Shaping a minibinder against Roseivivax acylphosphatase

The site on this acylphosphatase from Roseivivax poses a mixed chemical problem. Its exposed backbone offers hydrogen bonds, while small nonpolar side chains lie among charged ones, so a binder must cover oily surface without stranding polar groups.

Target sequence: MAEIAAKVTVRGKVQGVGYRAYVQEKAAGAHVRGWVRNAEDGSVEALLAGEALDIEKVVQEMRGGPSGAQVEDVQSAPASTDEARGCKDLVVRQ

Starting minibinder, 87 residues: MSFEEFLERAERELQKEMREELGDDGIRITIKYDPDERIIKIYIYYRGETFVADVDVEEVSEEYYEEIYEDLKEAKRYMLKLLKQQQ

Computed backbone of the complex, before any changes:
Amino acid sequence: MAEIAAKVTVRGKVQGVGYRAYVQEKAAGAHVRGWVRNAEDGSVEALLAGEALDIEKVVQEMRGGPSGAQVEDVQSAPASTDEARGCKDLVVRQ
Amino acid sequence: MSFEEFLERAERELQKEMREELGDDGIRITIKYDPDERIIKIYIYYRGETFVADVDVEEVSEEYYEEIYEDLKEAKRYMLKLLKQQQ
Repeated sequence: MAEIAAKVTVRGKVQGVGYRAYVQEKAAGAHVRGWVRNAEDGSVEALLAGEALDIEKVVQEMRGGPSGAQVEDVQSAPASTDEARGCKDLVVRQ
Repeated sequence: MSFEEFLERAERELQKEMREELGDDGIRITIKYDPDERIIKIYIYYRGETFVADVDVEEVSEEYYEEIYEDLKEAKRYMLKLLKQQQ
């Protein structure tokens, strides 16, 4: 089983609308671990670790977001699985 | 073929493939086995950055090499996809 990591940055009206809880729900359903946080620039940043297809499922859900969000851009980049060390599920960071 | 020789061969083949698909010889791959965690780590070095994927290993015996190689290819393929999206 291969585990990879992606760092995903989401821009738009995405803070204060339940976005981080939305990502936690979708990641749990897809067996993706890592973390999600509100960045100071107004974006939501997530580190997703798991199987490639599962990460893709979560990223597709993030493009839609919860009903209160207006997602304008989703960027994915490769990352290191070491950045998810100690995360057994998707945790919210501050 | 020993597990060490298998990993060295996989490293060369995946690096060649990734350089061809990316069109850039500046990418390097190192593959290392962690026996304590029973994980193969794939380190990809590109433009001063390092990216890491993990492949879980049930057993290092030769009858598992094909399954291990397919997992290594999957990790490489997805990381390459992400690198292309970043560019």

All structures here are computer models, and the effects on binding are predicted by scoring them rather than measured. Each candidate makes replacements in the best design so far, and only a superior candidate is carried forward.

Candidate 1 is K41R/A53M/L83Q. Binder Lys41, on strand 2, forms a salt bridge with target Asp82; Ala53, on strand 3, rests on target Ile4; and Leu83, on helix 2, covers target Pro78. How does it compare with the start?

Prediction: It is far inferior by the score, and no reliable bound arrangement emerges. Methionine may crowd the interface and glutamine may spoil a nonpolar contact, but the three effects cannot be separated.

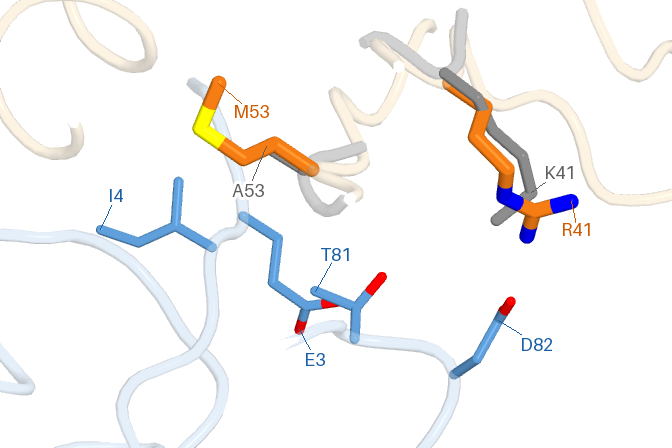
A53M and K41R near target Glu3, Ile4, Thr81 and Asp82, with old side chains gray, new ones orange and target residues blue. These views use one predicted model apiece and draw its polar contacts as dashes; the text counts only contacts that most of the models share.

Candidate 2 is D71R. Binder Asp71, on helix 2, lies against target Met1 and hydrogen-bonds to its backbone. What does reversing the charge do?

Prediction: By the score, the result is far inferior. Arg71 only grazes target Met1 and Ala2. The hydrogen bond is gone, probably because arginine cannot replace aspartate as an acceptor.

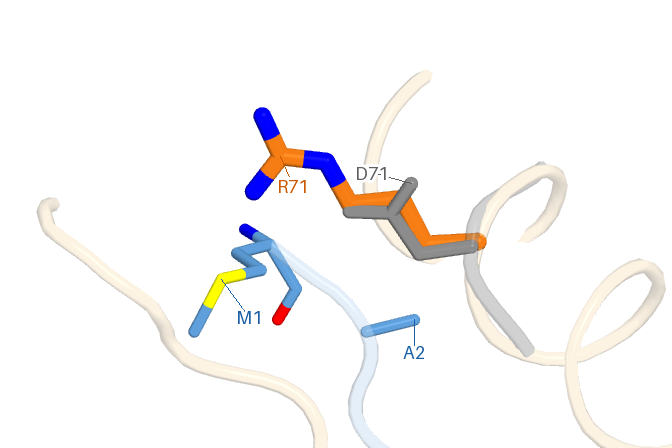
D71R beside target Met1 and Ala2.

Candidate 3 is V52I/D56G/Y78Q. On binder strand 3, Val52 touches target Ser80 and pairs backbones with Thr81, while Asp56 pairs with target Met1. Binder Tyr78, on helix 2, contacts target Ile4, Ala52 and Glu56. What is the net effect?

Prediction: The candidate is inferior by the score. Ile52 adds contacts with target Ala79 and Asp82, and Gly56 keeps its backbone bond. However, Gln78 no longer reaches target Glu56, and binder Asp71 loses its packing against target Met1. No single cause is isolated.

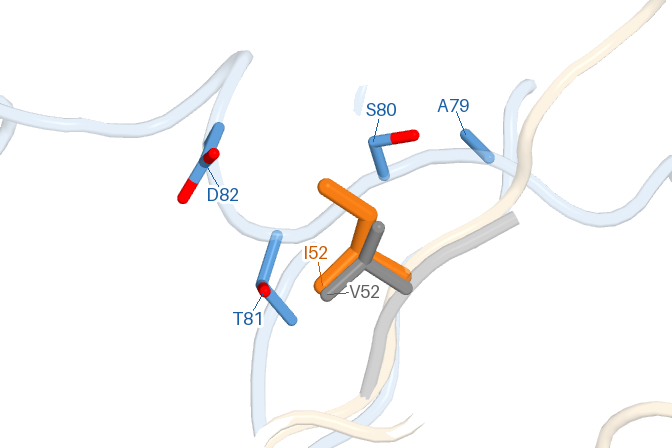
V52I with target Ala79, Ser80, Thr81 and Asp82.

Candidate 4 is F51W/L82N/L83I. Binder Phe51, on strand 3, covers target Pro78 and Ala79. On helix 2, Leu82 meets target Ala6, Ala77 and Pro78, and Leu83 shares that proline. How does this cluster respond?

Prediction: The design is far inferior by the score and has no dependable placement. Polar asparagine on a nonpolar patch is a plausible cause, though either change of shape could contribute.

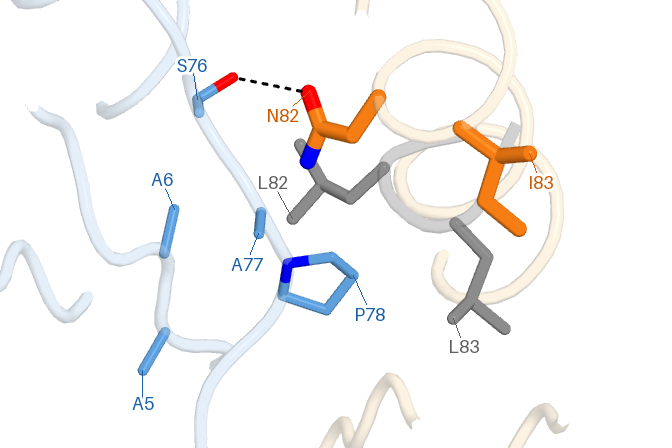
L82N and L83I near target Ala6, Ala77 and Pro78.

Candidate 5 is A53Q. What happens when the binder's methyl group against target Ile4 becomes a longer, polar side chain?

Prediction: This replacement alone is far inferior by the score, leaving the complex uncertain. Glutamine probably needs more room than the paired strands allow.

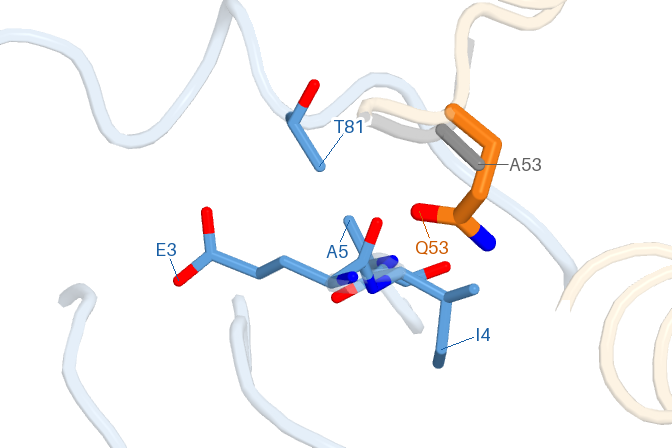
A53Q laid onto the earlier design's pose, near target Glu3, Ile4, Ala5 and Thr81.

Candidate 6 is A53G. What happens when that same methyl group against target Ile4 is removed?

Prediction: Glycine is superior by the score, and A53G is carried forward. Gly53 makes only faint contact with target Glu3, Ile4 and Thr81. Having no side chain may let the neighboring backbone settle more comfortably against the target.

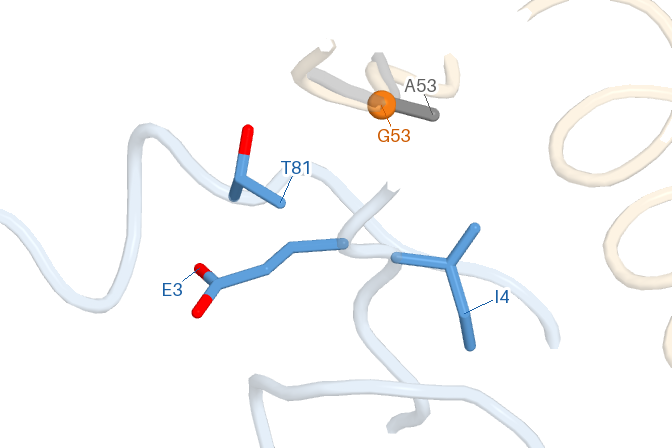
A53G with target Glu3, Ile4 and Thr81.

Candidate 7 is M18F/G53A/V60P. Binder Gly53 skims the target, while Met18 on helix 1 and Val60 in a loop make no lasting contact. Where does this combination land?

Prediction: It proves inferior by the score. Ala53 regains target Ile4, and binder Gln86 picks up target Pro78. The result fits a preference for glycine, although the other two replacements could affect the binder's fold.

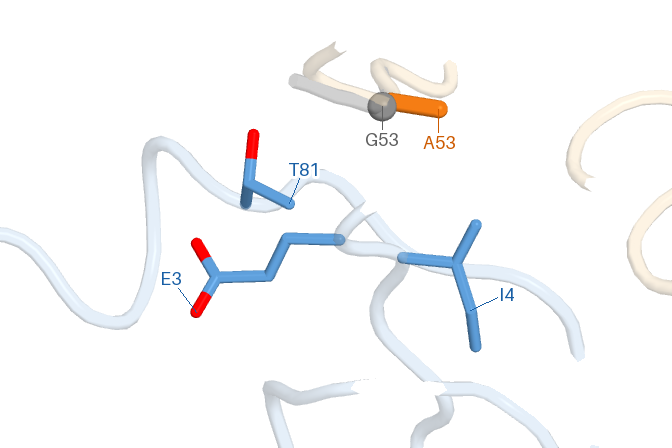
G53A with target Glu3, Ile4 and Thr81.

Candidate 8 is F51Y. Binder Phe51 lies on target Pro78 and Ala79. Does an added hydroxyl matter?

Prediction: Tyrosine is inferior by the score. It touches the same two residues, so the contacts do not explain the difference. Partly burying the hydroxyl may carry a cost.

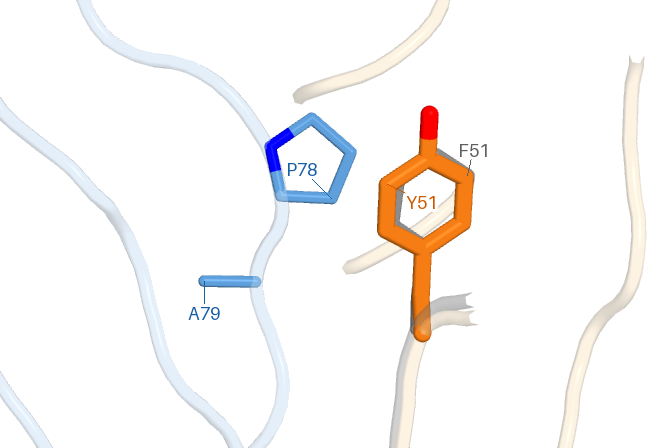
F51Y against target Pro78 and Ala79.

Candidate 9 is V52F/Y78H/Q85F. Binder Val52 now pairs backbones with target Ala79 and Thr81 and touches Ser80. On binder helix 2, Tyr78 contacts target Ala52 and Glu56, and Gln85 brushes target Ser76. How do three new rings fare?

Prediction: Together they are far inferior by the score, with no trustworthy docking. Phe52 might disturb the backbone pairing, but it is not tested alone.

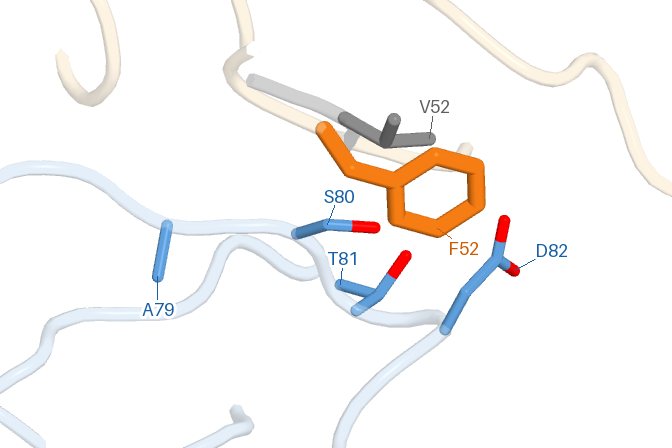
V52F laid onto the earlier design's pose, near target Ala79, Ser80, Thr81 and Asp82.

Candidate 10 is Q15E/D54N/Q86S. Binder Asp54, on strand 3, pairs backbones with target Glu3, sits near its negative charge, and both touches and hydrogen-bonds to target Thr81. Binder Gln86, on helix 2, contacts target Ala77; Gln15, on helix 1, has no steady partner on the target. What follows?

Prediction: The candidate is superior by the score, and all three replacements are kept. Asn54 retains the earlier bonds and adds a hydrogen bond to target Glu3. Ser86 still meets target Ala77, and Glu15 stays out of contact. Trading repulsion for a hydrogen bond is the likeliest reason, though D54N is not isolated.

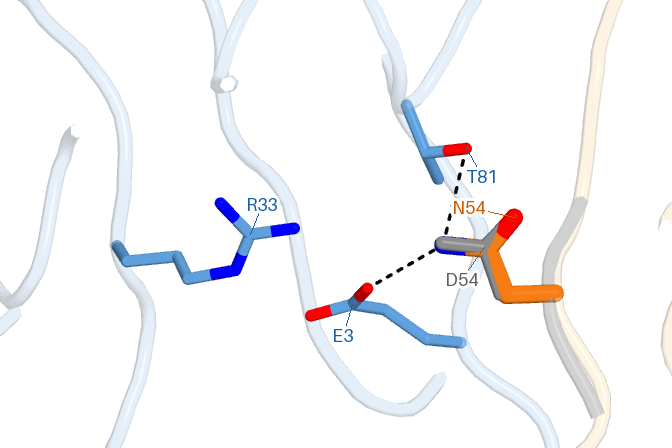
D54N with target Glu3, Arg33 and Thr81.

Candidate 11 is L82D. Binder Leu82 sits among target Ala6, Ala77 and Pro78. How does a carboxylate fare there?

Prediction: Far inferior by the score, this design finds no convincing placement. The nonpolar patch presumably cannot repay the cost of stripping water from a charge.

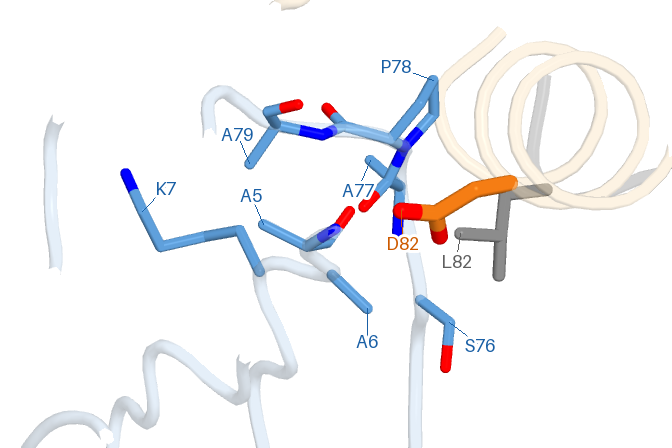
L82D laid onto the earlier design's pose, near target Ala6, Ala77 and Pro78.

Candidate 12 is N54D/D71N/L83A. Binder Asn54 bonds to target Glu3 and Thr81, Asp71 bonds to target Met1, and Leu83 covers target Pro78. What comes of swapping acid and amide while shortening the leucine?

Prediction: The combination is far inferior by the score, and its bound geometry is unresolved. Renewed repulsion with target Glu3, an altered bond to Met1 and less cover for Pro78 could all contribute.

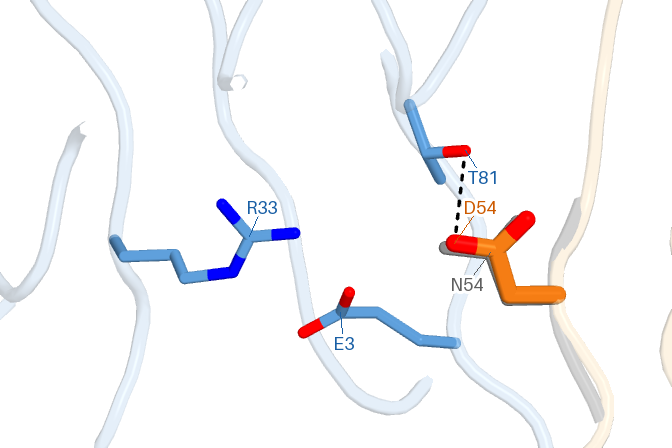
N54D with target Glu3, Arg33 and Thr81.

Candidate 13 is D71V. Binder Asp71 offers target Met1 both packing and a hydrogen bond. What does a nonpolar side chain do here?

Prediction: Valine is far inferior by the score. It touches target Met1 without the hydrogen bond. Binder Asn54 also loses its side-chain bond to target Glu3, Tyr78 loses target Ile4, and Leu82 loses target Ala77. Together with D71R, this suggests that aspartate helps position the whole interface.

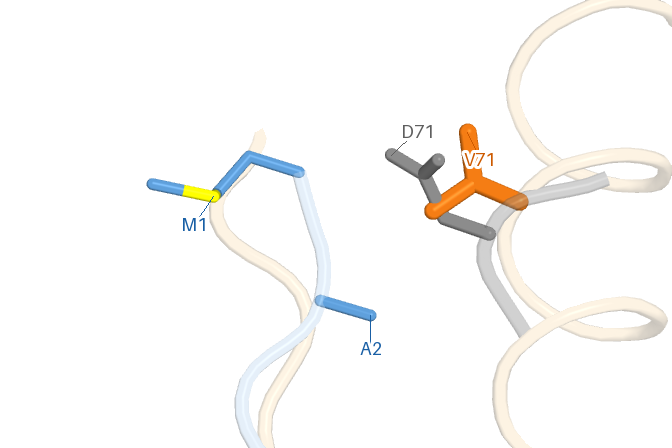
D71V beside target Met1 and Ala2.

Candidate 14 is Y78G. Binder Tyr78 currently spans target Ile4, Ala52 and Glu56. What does removing its side chain do?

Prediction: By the score the design is superior, so Y78G is retained. Gly78 scarcely reaches target Ile4 and Ala52. Binder Glu74 now rests on target Ala2, close to the like charge of target Glu51, while Leu82 loses target Ala77. These mixed changes do not clearly explain the gain; removing the ring may let helix 2 reseat.

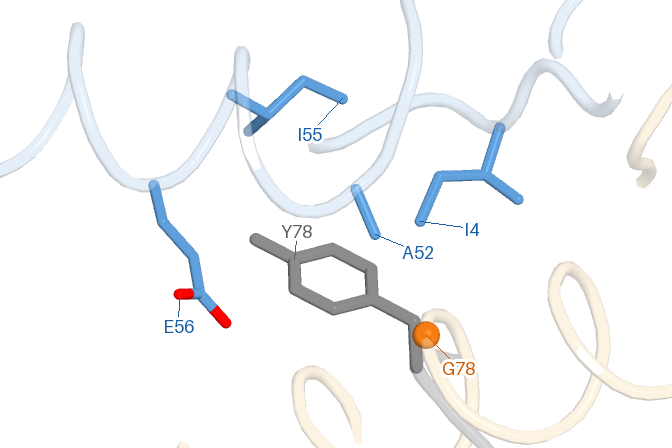
Y78G near target Ile4, Ala52, Ile55 and Glu56.

Candidate 15 is G53K/L82F/L83V. Binder Gly53 lightly touches target Glu3, Ile4 and Thr81; Leu82 meets target Ala6 and Pro78; and Leu83 meets the same proline. How does this redistribution of bulk fare?

Prediction: It is far inferior by the score, with no reliable complex. Crowding by lysine would fit the other results at position 53, though the leucine replacements may contribute.

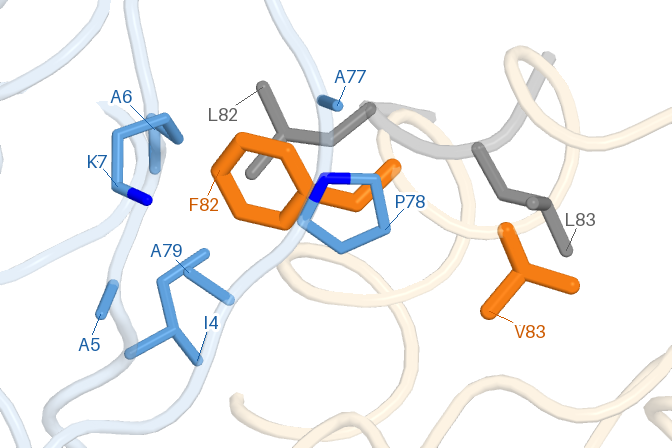
L82F and L83V near target Ala6, Ala77 and Pro78.

Candidate 16 is D56S. Binder Asp56 pairs backbones with target Met1. What does a smaller, neutral residue change?

Prediction: The two designs are about level by the score, and Asp56 stays. Ser56 makes the same backbone bond, which probably explains the tie.

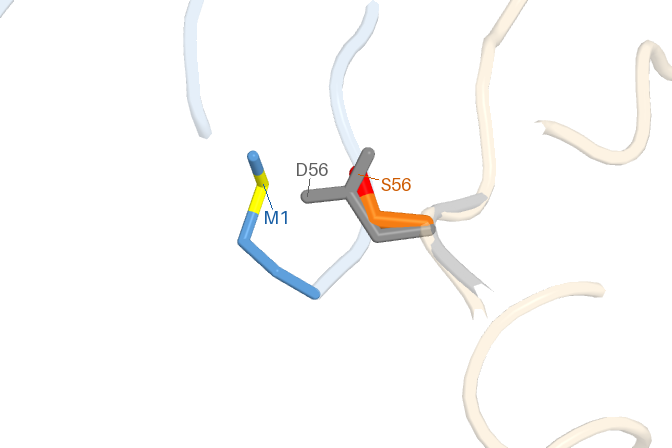
D56S beside target Met1.

Candidate 17 is D56W. What does a large aromatic residue change at this same pairing with target Met1?

Prediction: The score is essentially unchanged, so Asp56 again stays. Trp56 keeps the backbone bond and adds packing against target Met1 and Glu3, with no evident net benefit.

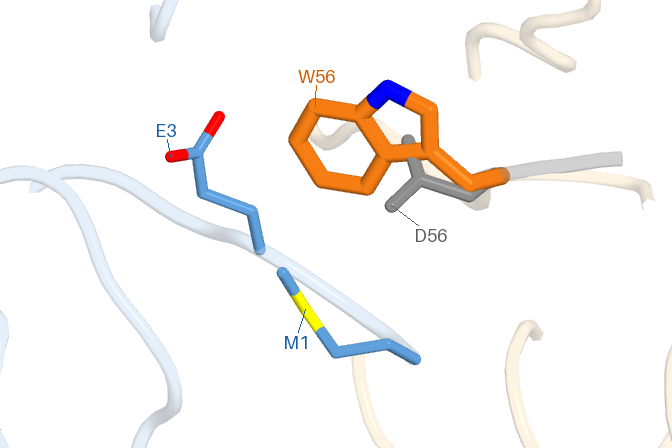
D56W with target Met1 and Glu3.

The best design overall is candidate 14, carrying Q15E/A53G/D54N/Y78G/Q86S. It is far superior to the start by the score, and its interface is predicted with confidence.

Final sequence: MSFEEFLERAERELEKEMREELGDDGIRITIKYDPDERIIKIYIYYRGETFVGNVDVEEVSEEYYEEIYEDLKEAKRGMLKLLKQSQ

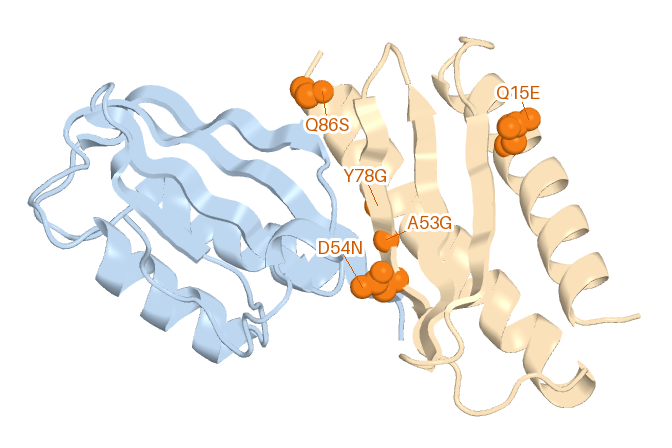
The final complex, with the target pale blue, the binder pale orange and side chains that differ from the start as orange spheres.

The predictions favor a binder strand that pairs backbones with two stretches of the target: position 52 with target Ala79 and Thr81, position 54 with target Glu3, and position 56 with target Met1. Along that strand they prefer glycine at 53 and, probably, neutral asparagine over an acid at 54. Position 56 accepts very different side chains.

Around the strand, the models favor binder Asp71 for its hydrogen bond to target Met1, and nonpolar Phe51, Leu82 and Leu83 around target Pro78, although Leu83 is never varied alone. Glycine is preferred to tyrosine at 78. Salt bridges join binder Lys41 to target Asp82 and binder Lys81 to target Glu56, but their individual worth is untested. The predictions argue against bulk at binder position 53, a hydroxyl on the ring at 51, an acid at 82 and loss of the carboxylate at 71.